# Changing a minibinder's side chains against Q553D3

A phenylalanine lies among leucine and isoleucine side chains on a helical face of the target, the protein with UniProt accession Q553D3. Charged and polar residues accompany this nonpolar patch, and a 95-residue minibinder meets the site with four β-strands.

Target sequence: NRFKSVNELYSTELSYLNSLLILRDFYFIPMEVEARVTKLFKSEEINKVFSNLKSILQISTEITHLLEERLSVSPVKIGDIFVKFAPIFKIYVEYVNNFDKVAPQLKAMTENPQSKKFFSEQRNKSRVATDINSLLIMPVQRCPRYELLLREILKHTQEDHVEFKNIKSAYESIKDINKYINDR

Starting binder: GSRVKILVIVMGDSPEKLREFAERVIEEARKLAEKLGGKITVVVTEDGNRLLIIITVEGLTPEEAKEIAERLKELAEELAKKLGLEVYIIVEIEK

Co-folded model of the target and the binder:
Amino acid sequence: NRFKSVNELYSTELSYLNSLLILRDFYFIPMEVEARVTKLFKSEEINKVFSNLKSILQISTEITHLLEERLSVSPVKIGDIFVKFAPIFKIYVEYVNNFDKVAPQLKAMTENPQSKKFFSEQRNKSRVATDINSLLIMPVQRCPRYELLLREILKHTQEDHVEFKNIKSAYESIKDINKYINDR
Amino acid sequence: GSRVKILVIVMGDSPEKLREFAERVIEEARKLAEKLGGKITVVVTEDGNRLLIIITVEGLTPEEAKEIAERLKELAEELAKKLGLEVYIIVEIEK
Repeated sequence: NRFKSVNELYSTELSYLNSLLILRDFYFIPMEVEARVTKLFKSEEINKVFSNLKSILQISTEITHLLEERLSVSPVKIGDIFVKFAPIFKIYVEYVNNFDKVAPQLKAMTENPQSKKFFSEQRNKSRVATDINSLLIMPVQRCPRYELLLREILKHTQEDHVEFKNIKSAYESIKDINKYINDR
Repeated sequence: GSRVKILVIVMGDSPEKLREFAERVIEEARKLAEKLGGKITVVVTEDGNRLLIIITVEGLTPEEAKEIAERLKELAEELAKKLGLEVYIIVEIEK
């Protein structure tokens, strides 16, 4: 039903945000520290792996907060969030276009045993079984996932529902952004 | 009171113009918040050729929140145009 589909949008956004936080806190930041202190990594290598992760993380943080606030109020209205954020999702183009370079860069870096040990240690510290490659692909998948989630919400939103216009607009906006990202 | 959150994403090839944009917008936000007795928080994320500026002002009436939002949006749009920067602005007002 509509309630389940809206909650899925939120719960997957929260899971996505948590994955982005793991990337920042257990990989990006510690790698920047090692680049400065031990020279284990070069800044260029770090930037190639993470691209514009910081921007993507901040956007997901804001979307998560808005969704939490909207879900606590009846009637639940979330379509306008995605109408507002859709143009900003254009920044995902940079991340997606860079992604083909990420796996080769990580492989090259882990040929160094000290780097391989670093990644293993950080994974253990994060207490998450998911490896860094599985985390790094999540932004590539998120905008297409938004389209599917919004389509499902729209499917369960009757035309006379207060949110119908906004959900429909959100779906169309995200669909256009996904086309934009794909054409790049 | 009401809370306003303004997310500004500004992009361009000139670090100096991005800095000028951020300093001017943040300065105006602080002045407006002080005038209206609001508590302001500013977070800036620097990411390549873009800045993400989040301005939160709390403790406002709904009319004051709308006023700050309108004035900062106008300033940000005018300044971005003057400096040749691309800008996108999201405003959210909460009770």

Binder strand 1 places L7 against the phenylalanine, target F85, while binder R3 and K5 pair with target E69 and E62. Strands 2 and 3 meet the region around target K54, S55 and Q58, and strand 4 covers target K84, F85 and I88.

Every structure and binding outcome described here comes from computation rather than experiment. Each trial alters the best design so far, called the parent, and its changes carry forward only if the variant becomes the new parent.

## Trial 1: I54V and I90Y

Binder I54, which rests against target Q58 and E62, becomes valine, and binder I90, against target K84, F85 and I88, becomes tyrosine. Provided both changes are present, the binder's hold on the target is predicted to tighten slightly. This variant becomes the parent.

V54 keeps the same partners with a smaller side chain. Y90 trades target I88 for L66, while binder V91 and E92 lose their polar links to target K84. The small gain cannot be assigned to either change.

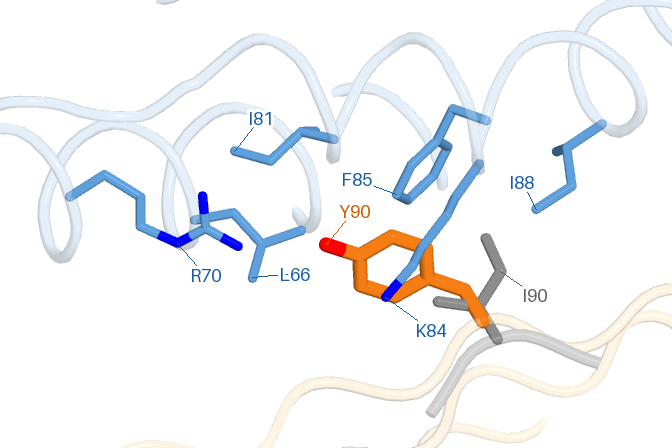
I90Y is shown with the old side chain gray, the new one orange, and target L66, R70, I81, K84, F85 and I88 blue. Only one of the repeated predictions is pictured each time, with dashes for its possible hydrogen bonds; some don't hold up in repeat predictions, and the text doesn't count them.

## Trial 2: T45S and E94R

Binder T45 hydrogen-bonds to target Q58, and binder E94 lies against the similarly charged target E69. Introducing T45S and E94R lowers the predicted affinity.

R94 forms a salt bridge with target E69 but also approaches the positive R70, and S45 loses Q58. Several packing contacts disappear elsewhere. Together, these costs may outweigh the new charge pair.

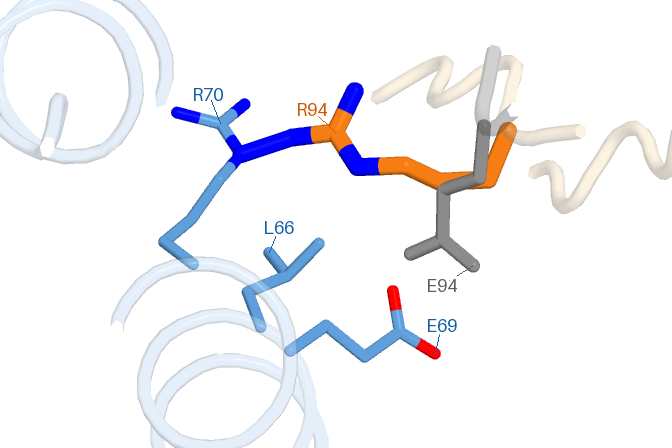
Binder E94R is shown beside target L66, E69 and R70.

## Trial 3: V43Y and Y90I

Binder V43, which has no stable target contact, becomes tyrosine, while binder Y90, against target L66, K84 and F85, returns to isoleucine. Once these changes are made, the modelled interaction is strengthened, giving a new parent.

I90 again reaches target I88, and target K84 recovers its backbone hydrogen bond with binder V91 and its salt bridge with binder E92. Y43 finds no lasting partner. A better seating of strand 4 is a plausible explanation, although the changes are not separated.

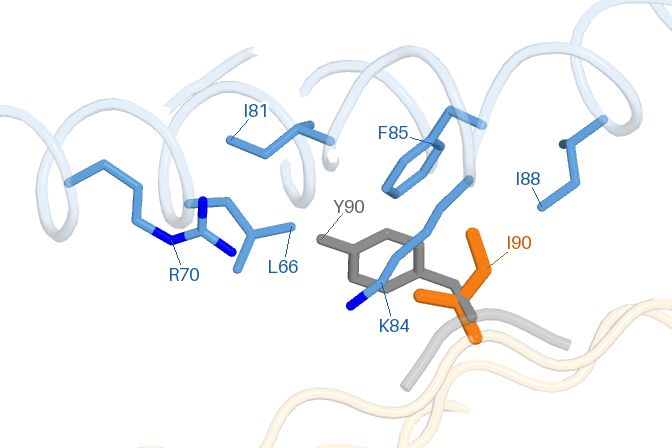
Y90I is shown among target L66, R70, I81, K84, F85 and I88.

## Trial 4: Y43V and L52I

Binder Y43 returns to valine, and binder L52, lying against target S55 and Q58, becomes isoleucine. Relative to the parent, the pair makes an approximately equivalent binder in the prediction, and the parent stays.

I52 keeps both partners, suggesting that the site tolerates different branching. V43 grazes target Q58, binder T45 loses its hydrogen bond to that residue, and binder L7 gains contact with target E62.

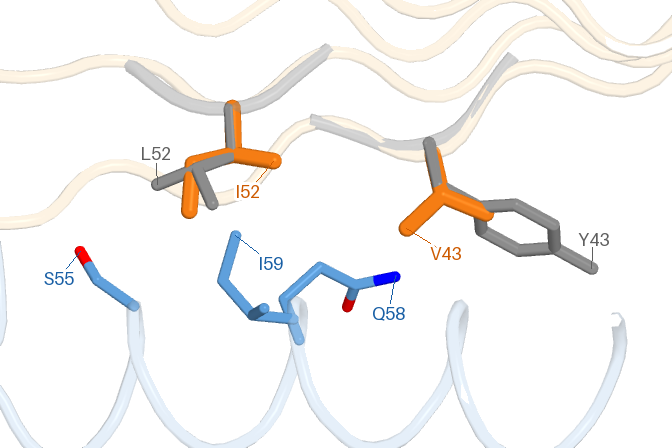
L52I and Y43V are shown with target S55, Q58 and I59.

## Trial 5: Y43V and N49D

Neither binder Y43 on strand 2 nor binder N49 in a loop touches the target consistently. The Y43V and N49D variant is expected to lose a little affinity.

Neither replacement gains a partner, so the contacts do not explain the decline.

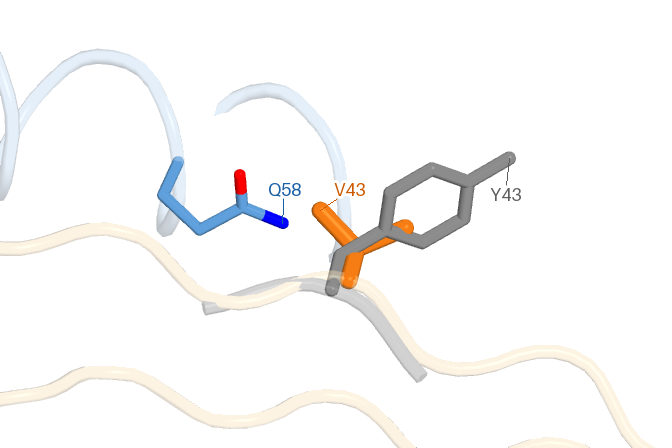
Y43V is shown near target Q58.

## Trial 6: Y43V and L52M

Y43V now accompanies a methionine in place of binder L52, the neighbour of target S55 and Q58. With both present, the binder's hold is predicted to loosen.

M52 touches the same residues, and V43 makes no stable contact. The flexible methionine may cost more to hold in place than leucine, but its effect is not isolated.

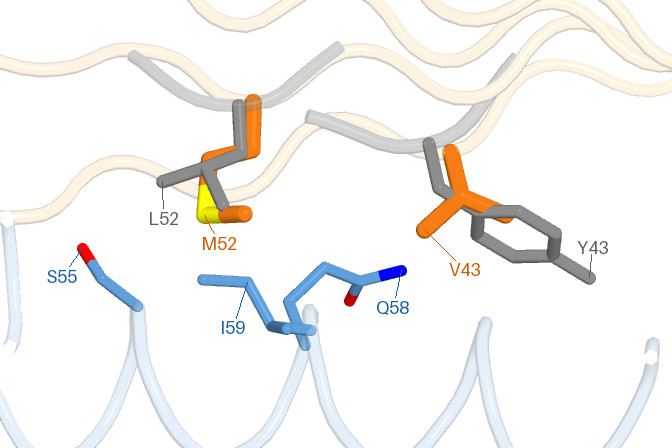
L52M and Y43V are shown with target S55, Q58 and I59.

## Trial 7: Y43V and T56Y

Binder T56 on strand 3, like Y43, has no regular partner on the target. Introducing Y43V and T56Y lowers the computed affinity.

Neither new residue engages the target, yet strand 1 changes: binder R3, L7 and I9 lose target E69, F85 and I88, respectively, and L7 meets Q58 instead. The bulky tyrosine may disturb how the sheet sits.

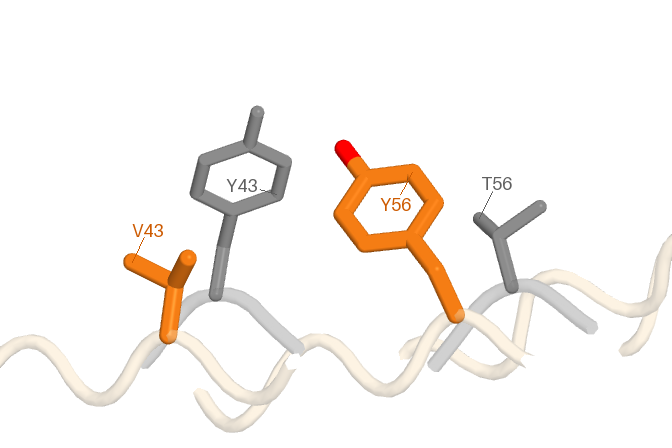
Y43V and T56Y are shown, with no target residue close enough to draw.

## Trial 8: K5R and Y43V

Binder K5, which forms a salt bridge with target E62, becomes arginine alongside Y43V. Once both changes are made, the predicted interaction is strengthened, and both pass into the new parent.

R5 keeps the bridge and also lies against target H65. Binder L7 gains target E62 and binder I9 gains target I91, although polar links to target Q58 and K84 are lost. Since Y43V has accompanied no earlier gain, arginine is the likelier contributor. Its flat guanidinium group can pair with a carboxylate while resting against a ring.

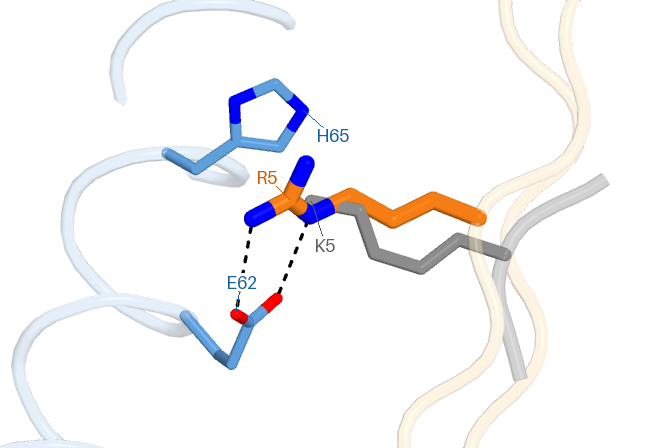
K5R is shown beside target E62 and H65.

## Trial 9: R5M

Methionine replaces binder R5, the partner of target E62 and H65. Relative to the parent, R5M makes a far poorer predicted binder.

M5 only brushes target E62 and L66 and cannot form a salt bridge. Binder R3 also gives up its bridge to target E69 and contacts H65. This single change suggests that a long side chain is insufficient here without the positive charge.

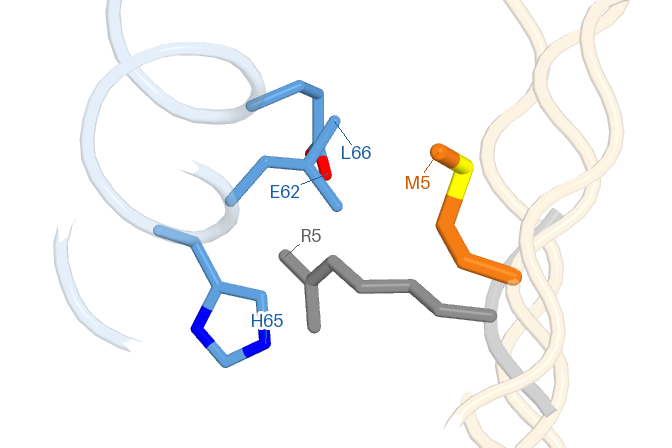
R5M is shown with target E62, H65 and L66.

## Trial 10: R5K and V43R

Binder R5, against target E62 and H65, returns to lysine, and the unengaged binder V43 becomes arginine. This variant is predicted to lose a great deal of affinity.

K5 retains the salt bridge but loses target H65, and the contacts that binder L7 and I9 gained in trial 8 disappear. R43 merely skims target Q58 and E62. Charge alone may not suffice at position 5, though R43 could share the blame.

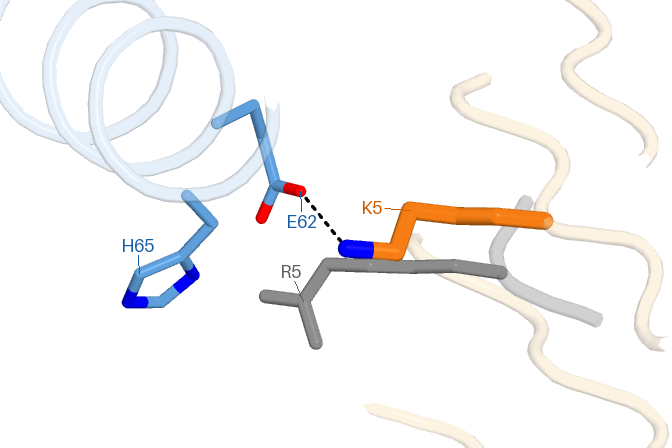
R5K is shown beside target E62 and H65.

## Trial 11: E46Y

Binder E46 makes a backbone hydrogen bond to target K54. With tyrosine in its place, the binder's hold is expected to loosen.

That bond survives, but neighbouring binder D47 loses its packing against target K54 and its hydrogen bond to the backbone of target S55. New contacts elsewhere apparently fail to compensate. A residue that binds through its backbone may still influence how its neighbours sit.

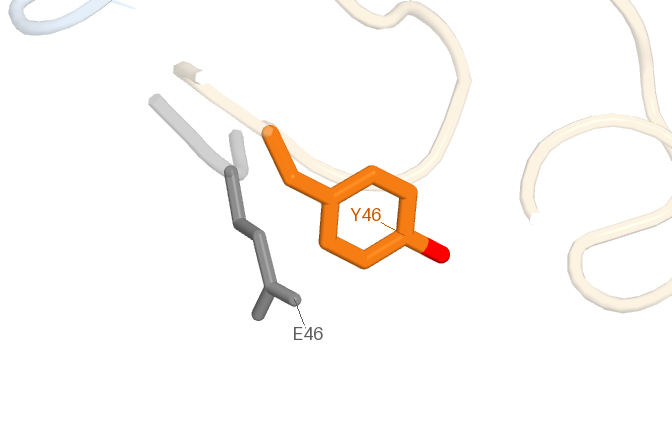
E46Y is shown, with no target residue near enough to draw.

## Trial 12: R3Y and R5K

Binder R3 forms a salt bridge with target E69, while binder R5 engages target E62 and H65. Introducing R3Y and R5K sharply lowers the predicted affinity.

Y3 touches and hydrogen-bonds to target E69 but offers no opposite charge, and K5 again lacks the H65 contact. Both variants containing R5K fare badly, which supports a preference for arginine without revealing the separate cost of R3Y.

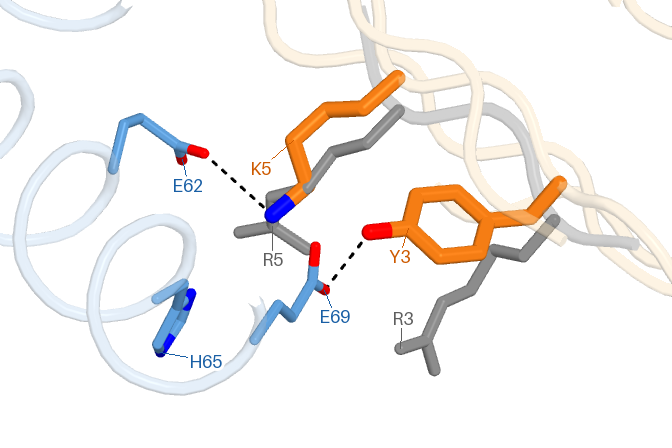
R5K and R3Y are shown with target E62, H65 and E69.

## Trial 13: L52F and E94R

Binder L52 rests against target S55 and Q58, and binder E94 hydrogen-bonds to target H65 close to the negative E69. Once L52F and E94R are made, the modelled interaction is slightly strengthened, and this variant becomes the parent.

F52 keeps the leucine's partners, while R94 has only marginal contact with target E69. Binder E86 and Y88 gain polar links to target K90. Either the broader ring or relief of charge repulsion could help, although E94R also appeared in the poorer variant of trial 2.

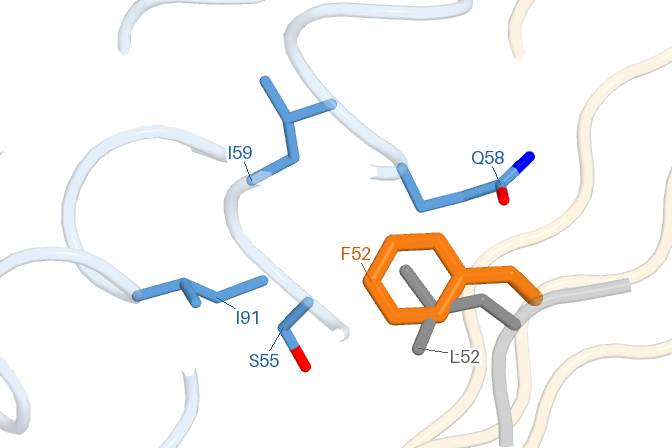
L52F is shown among target S55, Q58, I59 and I91.

## Trial 14: T45S, F52Y and I90F

Binder T45 grazes target Q58, binder F52 meets target S55 and Q58, and binder I90 covers target K84, F85 and I88. Relative to the parent, T45S, F52Y and I90F together make a far poorer predicted binder.

The variant cannot be placed reliably on the target, so its contacts are unknown. Crowding by the larger side chains is possible, but no one change can be singled out.

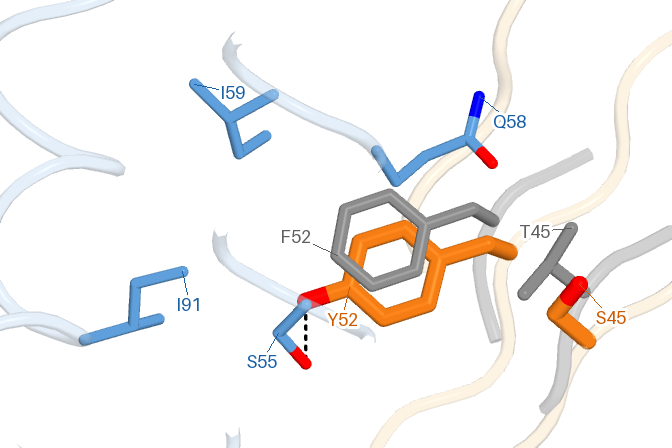
F52Y and T45S are shown with target S55, Q58, I59 and I91.

## Trial 15: M11E and V43E

Glutamate replaces both binder M11, which lightly touches target I91, and the unengaged binder V43. The variant is expected to keep roughly the parent's affinity and is not carried forward.

Neither glutamate finds a stable partner. Elsewhere, polar contacts are exchanged: binder R50, for example, leaves target E94 for S55. These gains and losses may cancel.

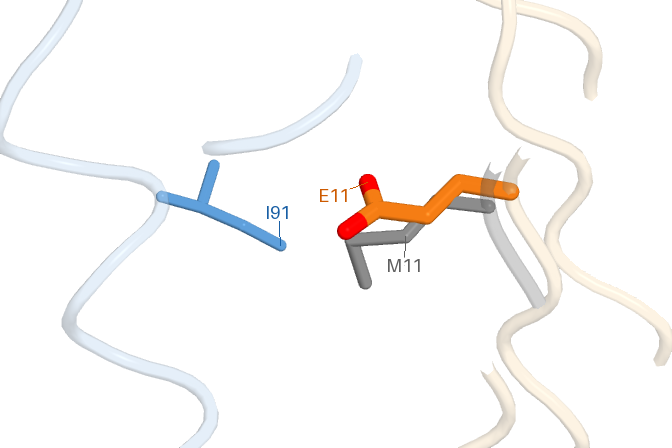
M11E is shown near target I91.

## Trial 16: I9M

Binder I9, which sits against target I88, becomes methionine. With this change alone, the predicted hold stays about the same, and the parent is retained.

M9 spans target I88 and I91. Its longer reach adds nonpolar contact, perhaps offset by the cost of ordering a flexible chain.

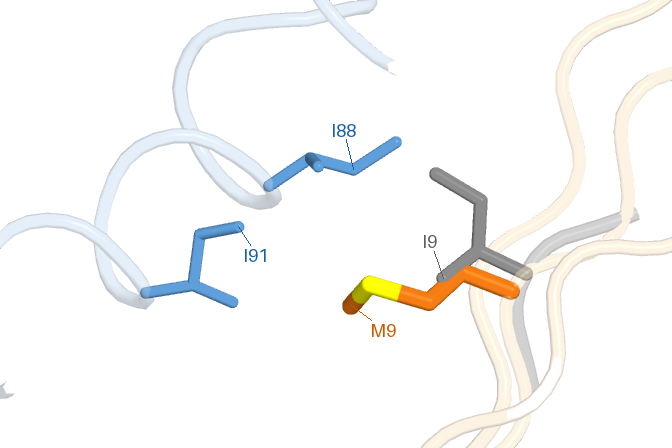
I9M is shown beside target I88 and I91.

## Trial 17: L7F and I9M

Binder L7 lies against target E62 and F85, and binder I9 against target I88. Introducing L7F with I9M raises the predicted affinity, and both enter the parent.

F7 keeps the leucine's partners, and M9 again spans target I88 and I91. Because I9M alone makes little difference to the same parent, the gain points to L7F, at least in the presence of M9. An aromatic ring probably fills the space beside target F85 more fully.

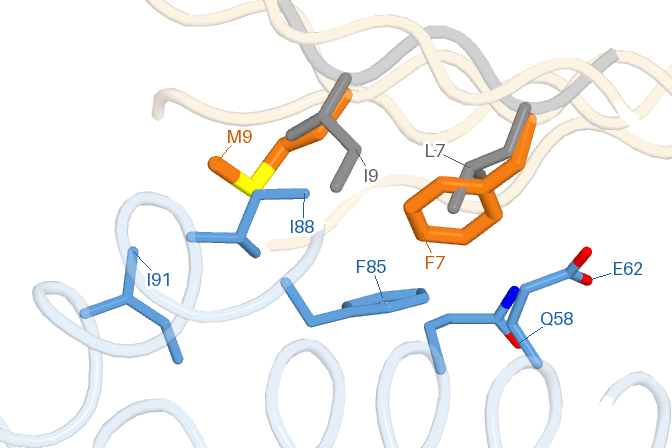
L7F and I9M are shown with target Q58, E62, F85, I88 and I91.

## Trial 18: M11P and I90L

Binder M11 now has no persistent target contact, while binder I90 still covers target K84, F85 and I88. Once M11P and I90L are made, the computed interaction is severely undermined.

No trustworthy bound arrangement emerges. Proline lacks a backbone amide hydrogen and may disrupt strand 1, while leucine may fit differently at position 90. Either could be responsible.

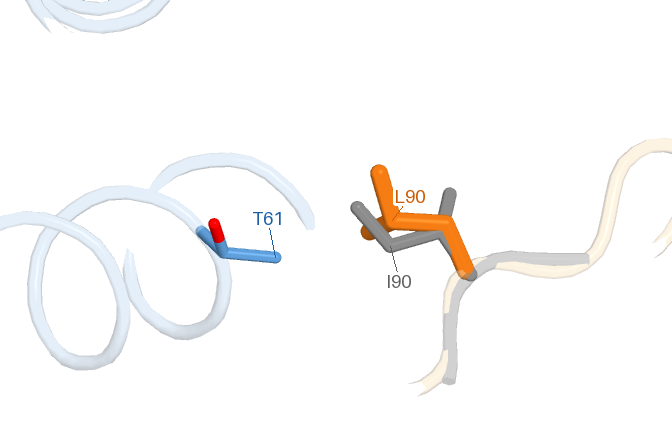
I90L is shown near target T61, with the old binder laid onto the new pose.

## Trial 19: M9W

Tryptophan replaces binder M9, which spans target I88 and I91. The M9W variant is predicted to suffer a large loss of affinity.

W9 touches the same residues, but target I88 loses binder I90 and meets binder F7 instead. The large, rigid ring probably forces its neighbours into a less favorable arrangement.

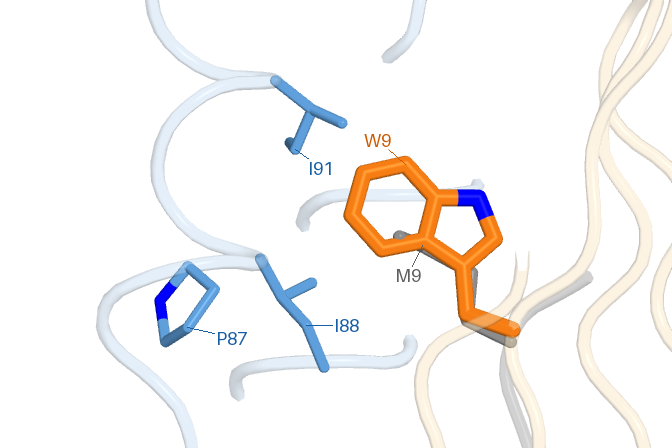
M9W is shown with target P87, I88 and I91.

## The resulting design

The best design overall comes from trial 17: GSRVRIFVMVMGDSPEKLREFAERVIEEARKLAEKLGGKITVVVTEDGNRLFIVITVEGLTPEEAKEIAERLKELAEELAKKLGLEVYIIVEIRK

It carries K5R, L7F, I9M, L52F, I54V and E94R. It is predicted to bind far better than the starting design, and its interface is modelled with confidence.

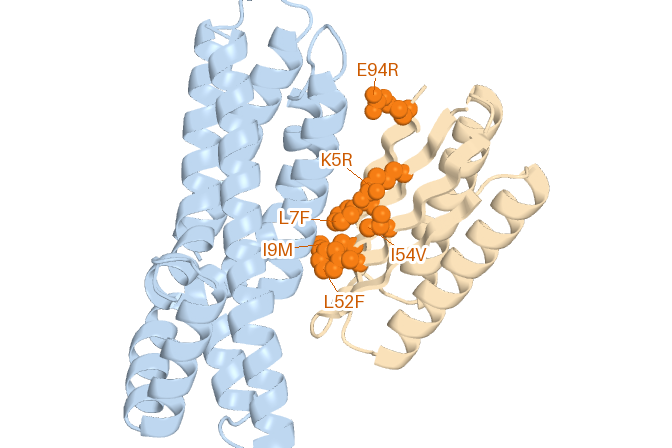
The whole final complex is shown with the target pale blue, the binder pale orange, and the side chains that differ from the start as orange spheres.

## What this target wants from a binder

The predictions favor positive side chains facing target E62 and E69. The clearest case is arginine at binder position 5, which pairs with target E62 and rests against H65. Binder R3 and R94 both pair with target E69 in the final model, though neither is tested alone.

Over target F85, I88 and I91, the predictions favor nonpolar side chains of suitable size: phenylalanine at binder position 7, methionine or isoleucine at 9, and isoleucine at 90, with binder Y88 alongside. Near target K54, S55 and Q58, the favored design keeps the hydrogen bonds of binder T45, E46 and D47, and position 52 accommodates phenylalanine, leucine or isoleucine. Binder R50 adds a salt bridge to target E94.

The predictions argue against methionine at binder position 5, tryptophan at 9 and tyrosine at 46. Less directly, because other changes accompany them, they also discourage lysine at 5, tyrosine at 3 or 56, methionine at 52 and proline within strand 1. They favor added bulk only where the surrounding contacts largely survive it.